# Reading a minibinder's interface with carbon monoxide dehydrogenase

The starting design is a helical minibinder of 66 residues that lays its first helix against a methionine-rich surface of carbon monoxide dehydrogenase from Thermoleophilia. Every structure and binding outcome described here is computed, not measured.

Target sequence: MATELDHSFSTEKSVDDNFEAITDLERVIPAVEGGSVTETTGPDSVKAQIIMKMGAMSMKMQGTVEVVEKDADANRAVLRVKAREAGGQGHANADVTFQLNDGGGTIHTHAQITGKAASMGEGAVAGFLDGMITDFATKLGQI

Starting binder: SPFSPANKKINAYVSLKLFILIAMWIFAPGISKKFLRKEVEKLKKLYKGPNPKIDAEFDKLDKVLN

This is the structural model for those sequences.
Amino acid sequence: MATELDHSFSTEKSVDDNFEAITDLERVIPAVEGGSVTETTGPDSVKAQIIMKMGAMSMKMQGTVEVVEKDADANRAVLRVKAREAGGQGHANADVTFQLNDGGGTIHTHAQITGKAASMGEGAVAGFLDGMITDFATKLGQI
Amino acid sequence: SPFSPANKKINAYVSLKLFILIAMWIFAPGISKKFLRKEVEKLKKLYKGPNPKIDAEFDKLDKVLN
């Protein structure tokens, strides 16, 4: 199931400072609700996780985040996410493209999500991603 | 009013928990429908409606869990 979404975010930083911030995975990943870096695997690559809790139950998504394009002249970067749920068959892959400006930027997300989501449909998956990325974009203004 | 400061705080909690329930349904099929239905009903009891966005999220979960 493929989804494409667009978002924007605002900061009080210059374009150069925004570029440095969003290409620093240790700064970017905690802006995702429940997200953390679990291991640094290279200068532009980490292992990461998202933990979500509901009562006595929890769900963990685990995977990798890699900066696959870093173009300072164009003020553009692409992050590639590969993640799966630790105990199940669901997984998500995404390319997240940042186009940066003074005072913020735009986010283009191309995601593919698999799992037993057929009864949820394409709209439910897109709504979930929209909510996650909207929250993330708000928090980017503070990193 | 659903927009009073107290009700906004309650509804922000409800919205976050609905987001997590949707993520569990999509990515964690080992978590039972029965557990998810019970958590939805708990959230409906807390919810201070109407709120069109939250109502739509409840409707989506009701369709897939029932």

On binder helix 1, F19, I22, A23 and I26 gather around target F128, which projects from a helix. Binder I20, L21 and M24 face the neighbouring strands around target M54, while binder F27 reaches among target M59, M61, A92 and I113. The binder's following loop and helix 2 cover target M57 with I31 and F35, and helix 3 meets target M120 through V64. Each variant is built on the best design so far, called the baseline, and compared with it.

## Variant 1: I22A and F35L

With I22A and F35L, predicted binding is essentially unchanged. Alanine at binder position 22 still touches target F128. On helix 2, leucine keeps target M57 but gives up M54, while binder L36 and E39 also settle against M57. These contacts may compensate for the smaller side chains. The starting design remains the baseline.

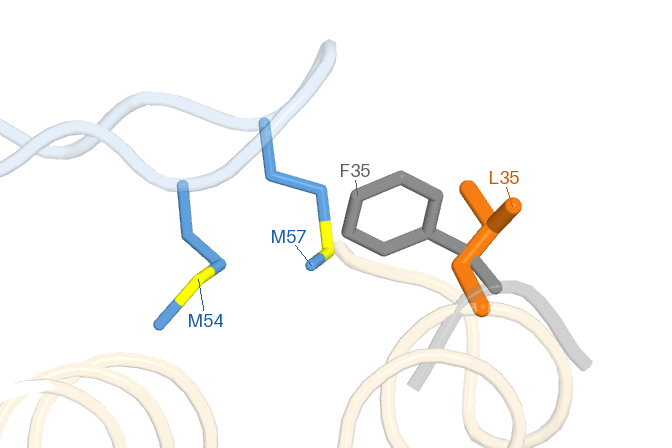
F35L beside target M54 and M57, with the old side chain gray, the new one orange and target residues blue. The close-ups each come from a single predicted structure, whose polar contacts are dashed; the text follows the consensus of the predictions, so the two can differ.

## Variant 2: F19K and F27I

Pairing F19K with F27I makes predicted binding weaker. In the baseline, binder F19 lies against target M52, F128 and M132, and binder F27 occupies the site around target M61 and I113. The variant has no reliable placement. A charge on a nonpolar patch and a shorter, branched side chain in that site are both plausible costs.

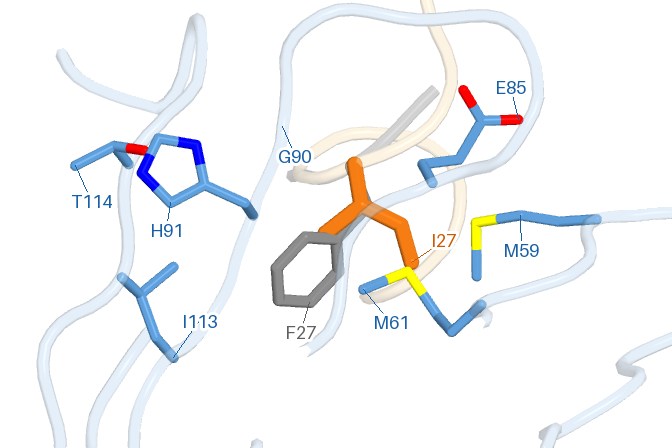
F27I overlaid on the baseline pose, near target M59, M61, E85 and I113.

## Variant 3: M24K and V64E

Predicted binding is weaker with M24K and V64E. Binder M24 ordinarily spreads across target K53, M54 and M57 through M59, while binder V64 meets target M120. Both edits bring charge to methionine surfaces, where shedding water is probably costly, though the modelled complex is too uncertain to show new contacts.

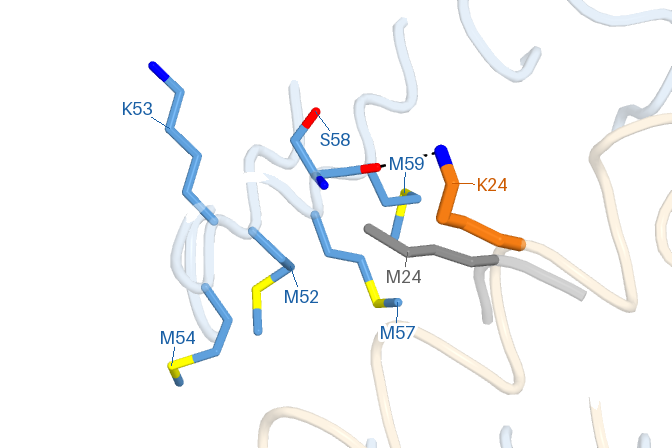
M24K with target M52, K53, M54, M57, S58 and M59.

## Variant 4: F27I and F35Y

The combination of F27I and F35Y gives weaker predicted binding. It removes the ring at the end of helix 1 and adds a hydroxyl to the helix 2 ring that covers target M54 and M57. No dependable pose emerges. F27I is shared with variant 2, which makes it a suspect, but neither variant isolates it.

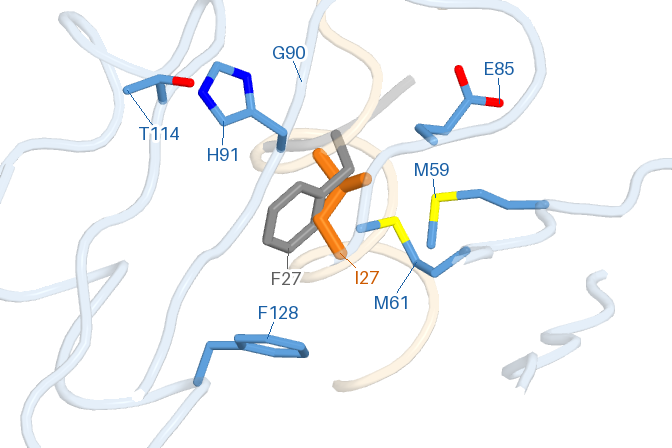
F27I superimposed on the baseline pose, among target M59, M61, E85 and F128.

## Variant 5: A23L and F27Y

A23L and F27Y together weaken predicted binding. The small binder A23 sits against target M52 and F128, where leucine may not fit. One turn along, tyrosine could push a hydroxyl into largely nonpolar surroundings without a suitable partner. Both ideas come from the baseline geometry, since the variant's position is unresolved.

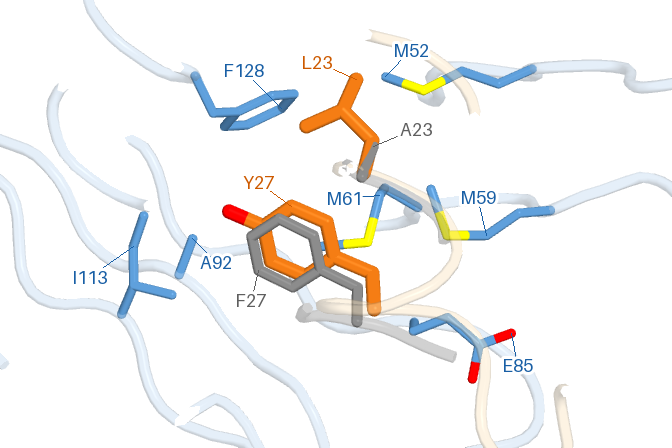
F27Y and A23L laid onto the baseline pose, with target M52, M61, I113 and F128.

## Variant 6: F19S and M24R

When F19S accompanies M24R, predicted binding is weaker. Serine offers little to replace the ring against target F128 and M132, and arginine brings charge to the stretch around target M54 and M59. There is no trustworthy pose to inspect, but helix 1 probably loses nonpolar contact on both flanks.

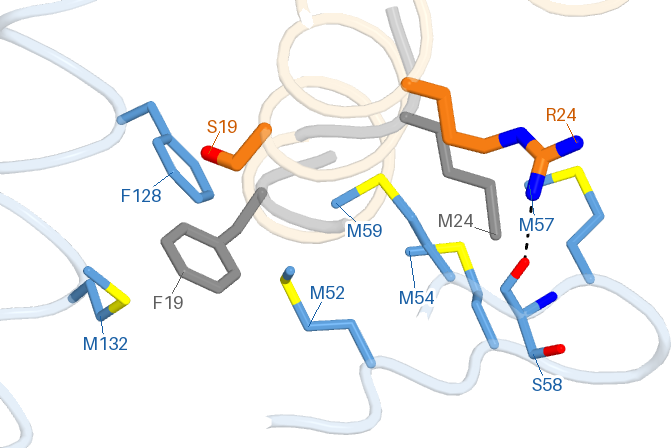
M24R and F19S alongside target M54, M59, F128 and M132.

## Variant 7: F19Y and P29W

F19Y with P29W leaves predicted binding about where it was. Tyrosine retains target M52, F128 and M132 and adds E33. In the binder loop, tryptophan keeps proline's contact with target K116 and extends to Q89 and G115. The extra contacts bring no evident benefit, and neither edit is kept.

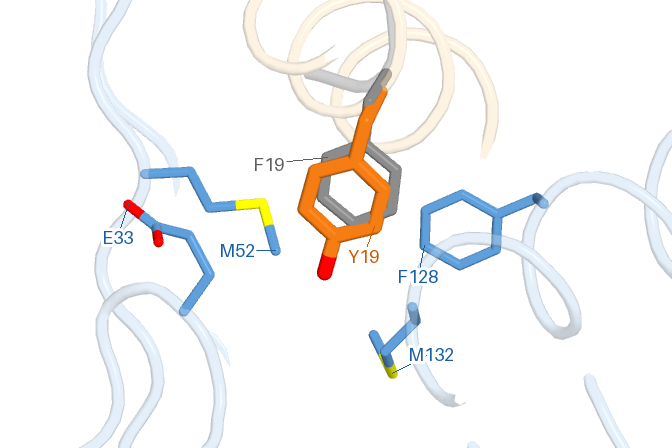
F19Y surrounded by target E33, M52, F128 and M132.

## Variant 8: F19L and K60F

With F19L and K60F, predicted binding is stronger. Leucine stays on target F128, trading M52 and M132 for G131. On binder helix 3, a lysine that only grazes target G123 becomes a phenylalanine resting on target A124. Small residues leave this target helix accessible, so a broad nonpolar side chain may cover it well. Binder P29 loses its contact with target K116. The edits' contributions cannot be separated, and both enter the baseline.

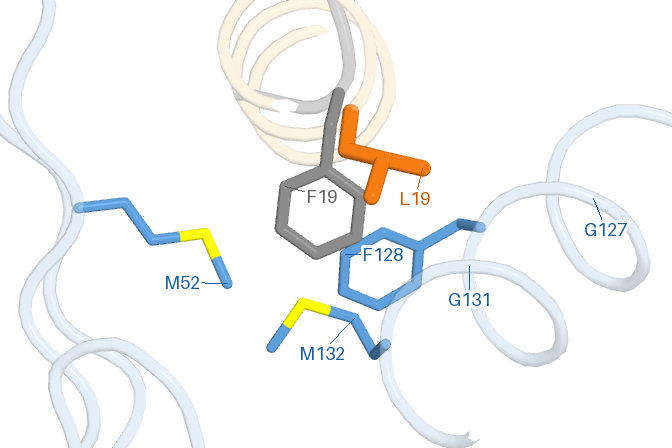
F19L with target M52, G127, F128, G131 and M132.

## Variant 9: I20W and M24W

Introducing I20W and M24W results in weaker predicted binding. Binder position 20 keeps target M52 but leaves M54 for E33 and M132, while position 24 exchanges target K53 for M52. Binder K17 gains a hydrogen bond to the backbone of target K53, but binder L19 comes off target F128 and binder F35 off target M54. The bulky rings seem to disturb their neighbours' packing.

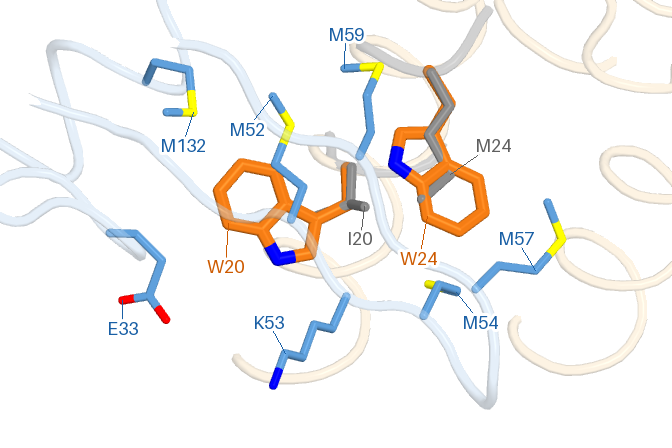
M24W and I20W among target E33, M52, M54, M59 and M132.

## Variant 10: L16E and L19M

Predicted binding holds steady with L16E and L19M. Methionine touches target F128 and G131 just as leucine does. At binder position 16, a leucine contact with target E33 gives way to two negative charges close together. Solvent may soften that repulsion, or the other edit may offset it. The baseline stays as it is.

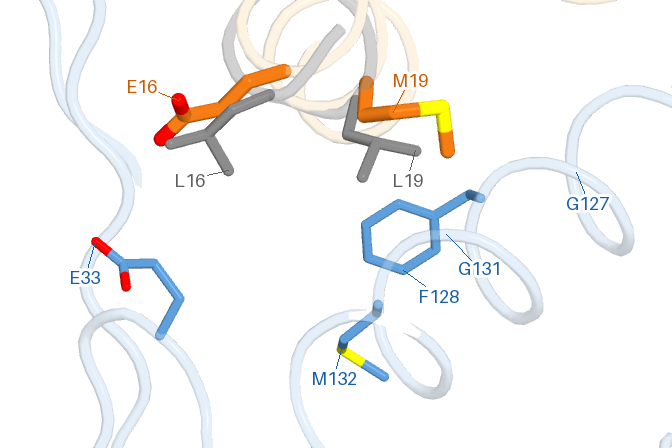
L19M and L16E near target E33, F128 and G131.

## Variant 11: L19Q and E57Y

L19Q and E57Y yield stronger predicted binding. Glutamine loses target F128, keeps G131 and forms a hydrogen bond to D135. On binder helix 3, a glutamate with no persistent contact becomes a tyrosine that brushes target G127 and G131. The gain could reflect the hydrogen bond, the new ring or the removal of a negative charge facing a helix that bears aspartates. Both edits are carried forward.

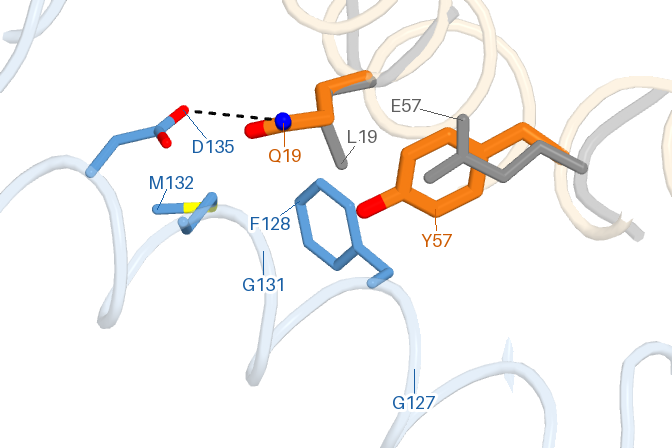
L19Q and E57Y beside target G127, F128, G131 and D135.

## Variant 12: I20F and I26D

After I20F and I26D, predicted binding is far weaker. In the baseline, binder I26 nestles against target A117, M120 and F128 and shares a backbone hydrogen bond with target K116. Aspartate would put a charge into that nonpolar niche, while phenylalanine at binder position 20 may crowd target M52 and M54. The variant cannot be placed reliably, so either could be responsible.

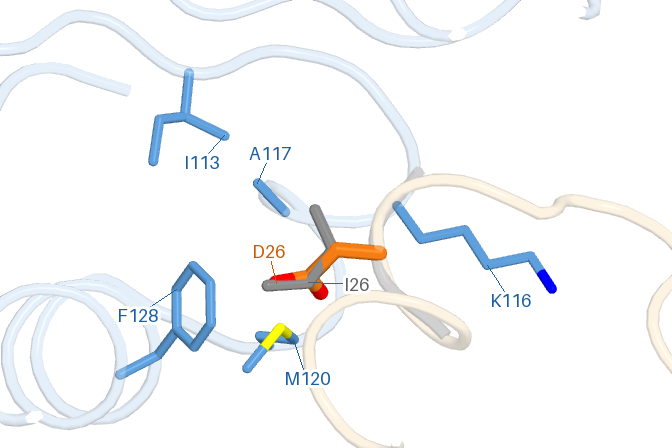
I26D overlaid on the baseline pose, with target K116, A117, M120 and F128.

## Variant 13: I31Y and Y57N

I31Y combined with Y57N makes predicted binding much weaker. Binder loop position 31, previously just skimming target K116, now meets target M57 and hydrogen-bonds to the backbone of S58. Asparagine on helix 3, however, makes no lasting contact. Binder Q19 also loses its bond to target D135, and binder I22 and M24 leave target F128 and K53, respectively. The loop's gains appear outweighed by loosening elsewhere.

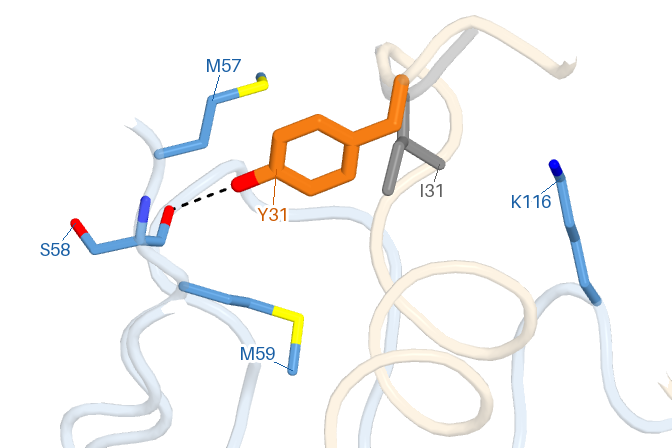
I31Y with target M57, S58, M59 and K116.

## Variant 14: Q19L and Y57F

Predicted binding is much stronger with Q19L and Y57F. Leucine gives up the hydrogen bond to target D135 and lies against F128, G131 and M132. Phenylalanine rests on target G127, which tyrosine only brushed, perhaps because a ring without the hydroxyl settles more easily over glycine. Binder I26 and P29 lose target A117 and Q89, respectively.

Both edits join the baseline. It now differs from variant 8 only by E57F, so the successive gains since then point to phenylalanine being preferable to glutamate there.

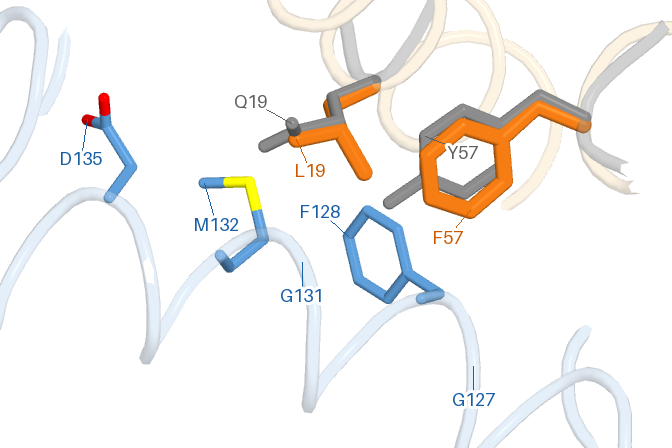
Q19L and Y57F alongside target G127, F128, G131, M132 and D135.

## Variant 15: K17Q and F35Y

K17Q and F35Y leave predicted binding far weaker. Glutamine keeps lysine's contact with target M54, whereas tyrosine loses M54 and retains M57. Binder M24 and I26 pick up target M57 and A117, but binder W25 leaves target K116, and the salt bridge from binder K53 to target D130 disappears. Such scattered changes suggest a shift in how the binder sits, without showing which edit causes it.

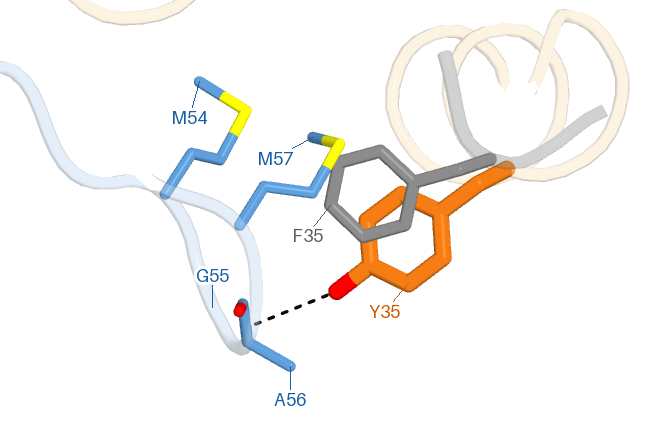
F35Y next to target M54, G55, A56 and M57.

## Variant 16: W25Y and F57V

With W25Y and F57V, predicted binding becomes much weaker. In the baseline, binder W25 spans target K116 and M120, and binder F57 covers target G127. Both replacements are smaller, and valine is also less suited to a helix. Lost coverage is a reasonable explanation, although no well-defined complex is available to check it.

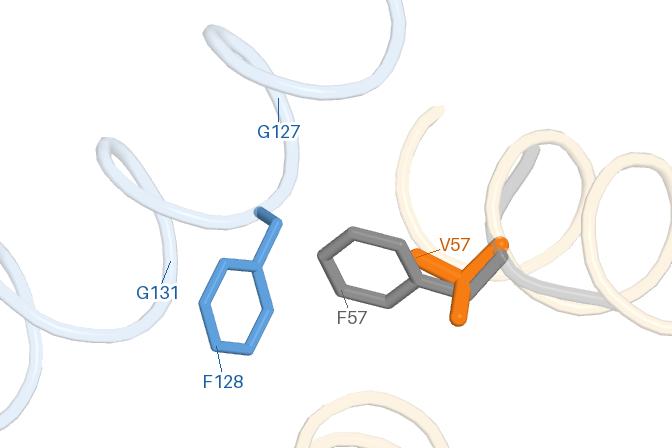
F57V superimposed on the baseline pose, by target G127, F128 and G131.

## Variant 17: F27L and F35Y

F27L paired with F35Y produces far weaker predicted binding. Leucine is nonpolar but may not fill the space that binder F27 occupies among target M61, E85, G90, H91, A92 and I113. The variant's placement is uncertain, and F35Y also appears in other weakened variants, so the loss cannot be assigned to position 27 alone.

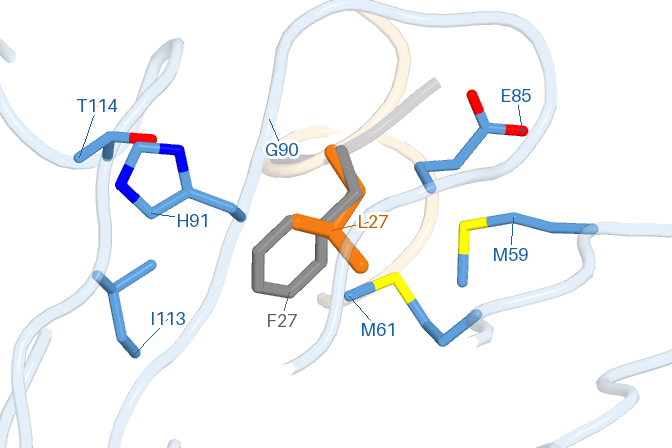
F27L laid onto the baseline pose, among target M61, E85, G90, H91 and I113.

## The best design and what the target wants

The best design is variant 14, which carries F19L, E57F and K60F relative to the start. Its modelled interface is well defined, and its predicted binding is much stronger than the starting design's.

Final binder: SPFSPANKKINAYVSLKLLILIAMWIFAPGISKKFLRKEVEKLKKLYKGPNPKIDAFFDFLDKVLN

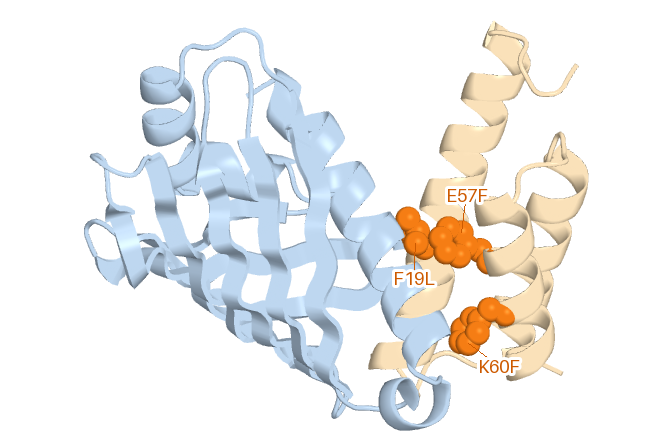
The final complex, with the target pale blue, the binder pale orange and side chains that differ from the start as orange spheres.

The predictions favor a nonpolar face on binder helix 1, fitted to target F128 and the strand methionines. That means phenylalanine at 27, a small residue at 23, tryptophan at 25 and medium-sized hydrophobic side chains at 20, 24 and 26. These preferences are inferred from paired edits. Binder position 19 is more accommodating: leucine serves in the best design, but tyrosine, methionine and glutamine all appear in variants that hold level or improve.

On binder helix 3, the predictions favor phenylalanines at 57 and 60, over target G127 and A124, alongside the salt bridge from binder K53 to target D130. On helix 2, position 35 appears to accept phenylalanine or leucine, whereas every variant with tyrosine there fares worse.

The changes to avoid, on this computed evidence, are charges at binder positions 19, 24 and 26, bulky rings at 20 and 24, and replacement of F27. An added contact or hydrogen bond seems worth little when the surrounding packing loosens.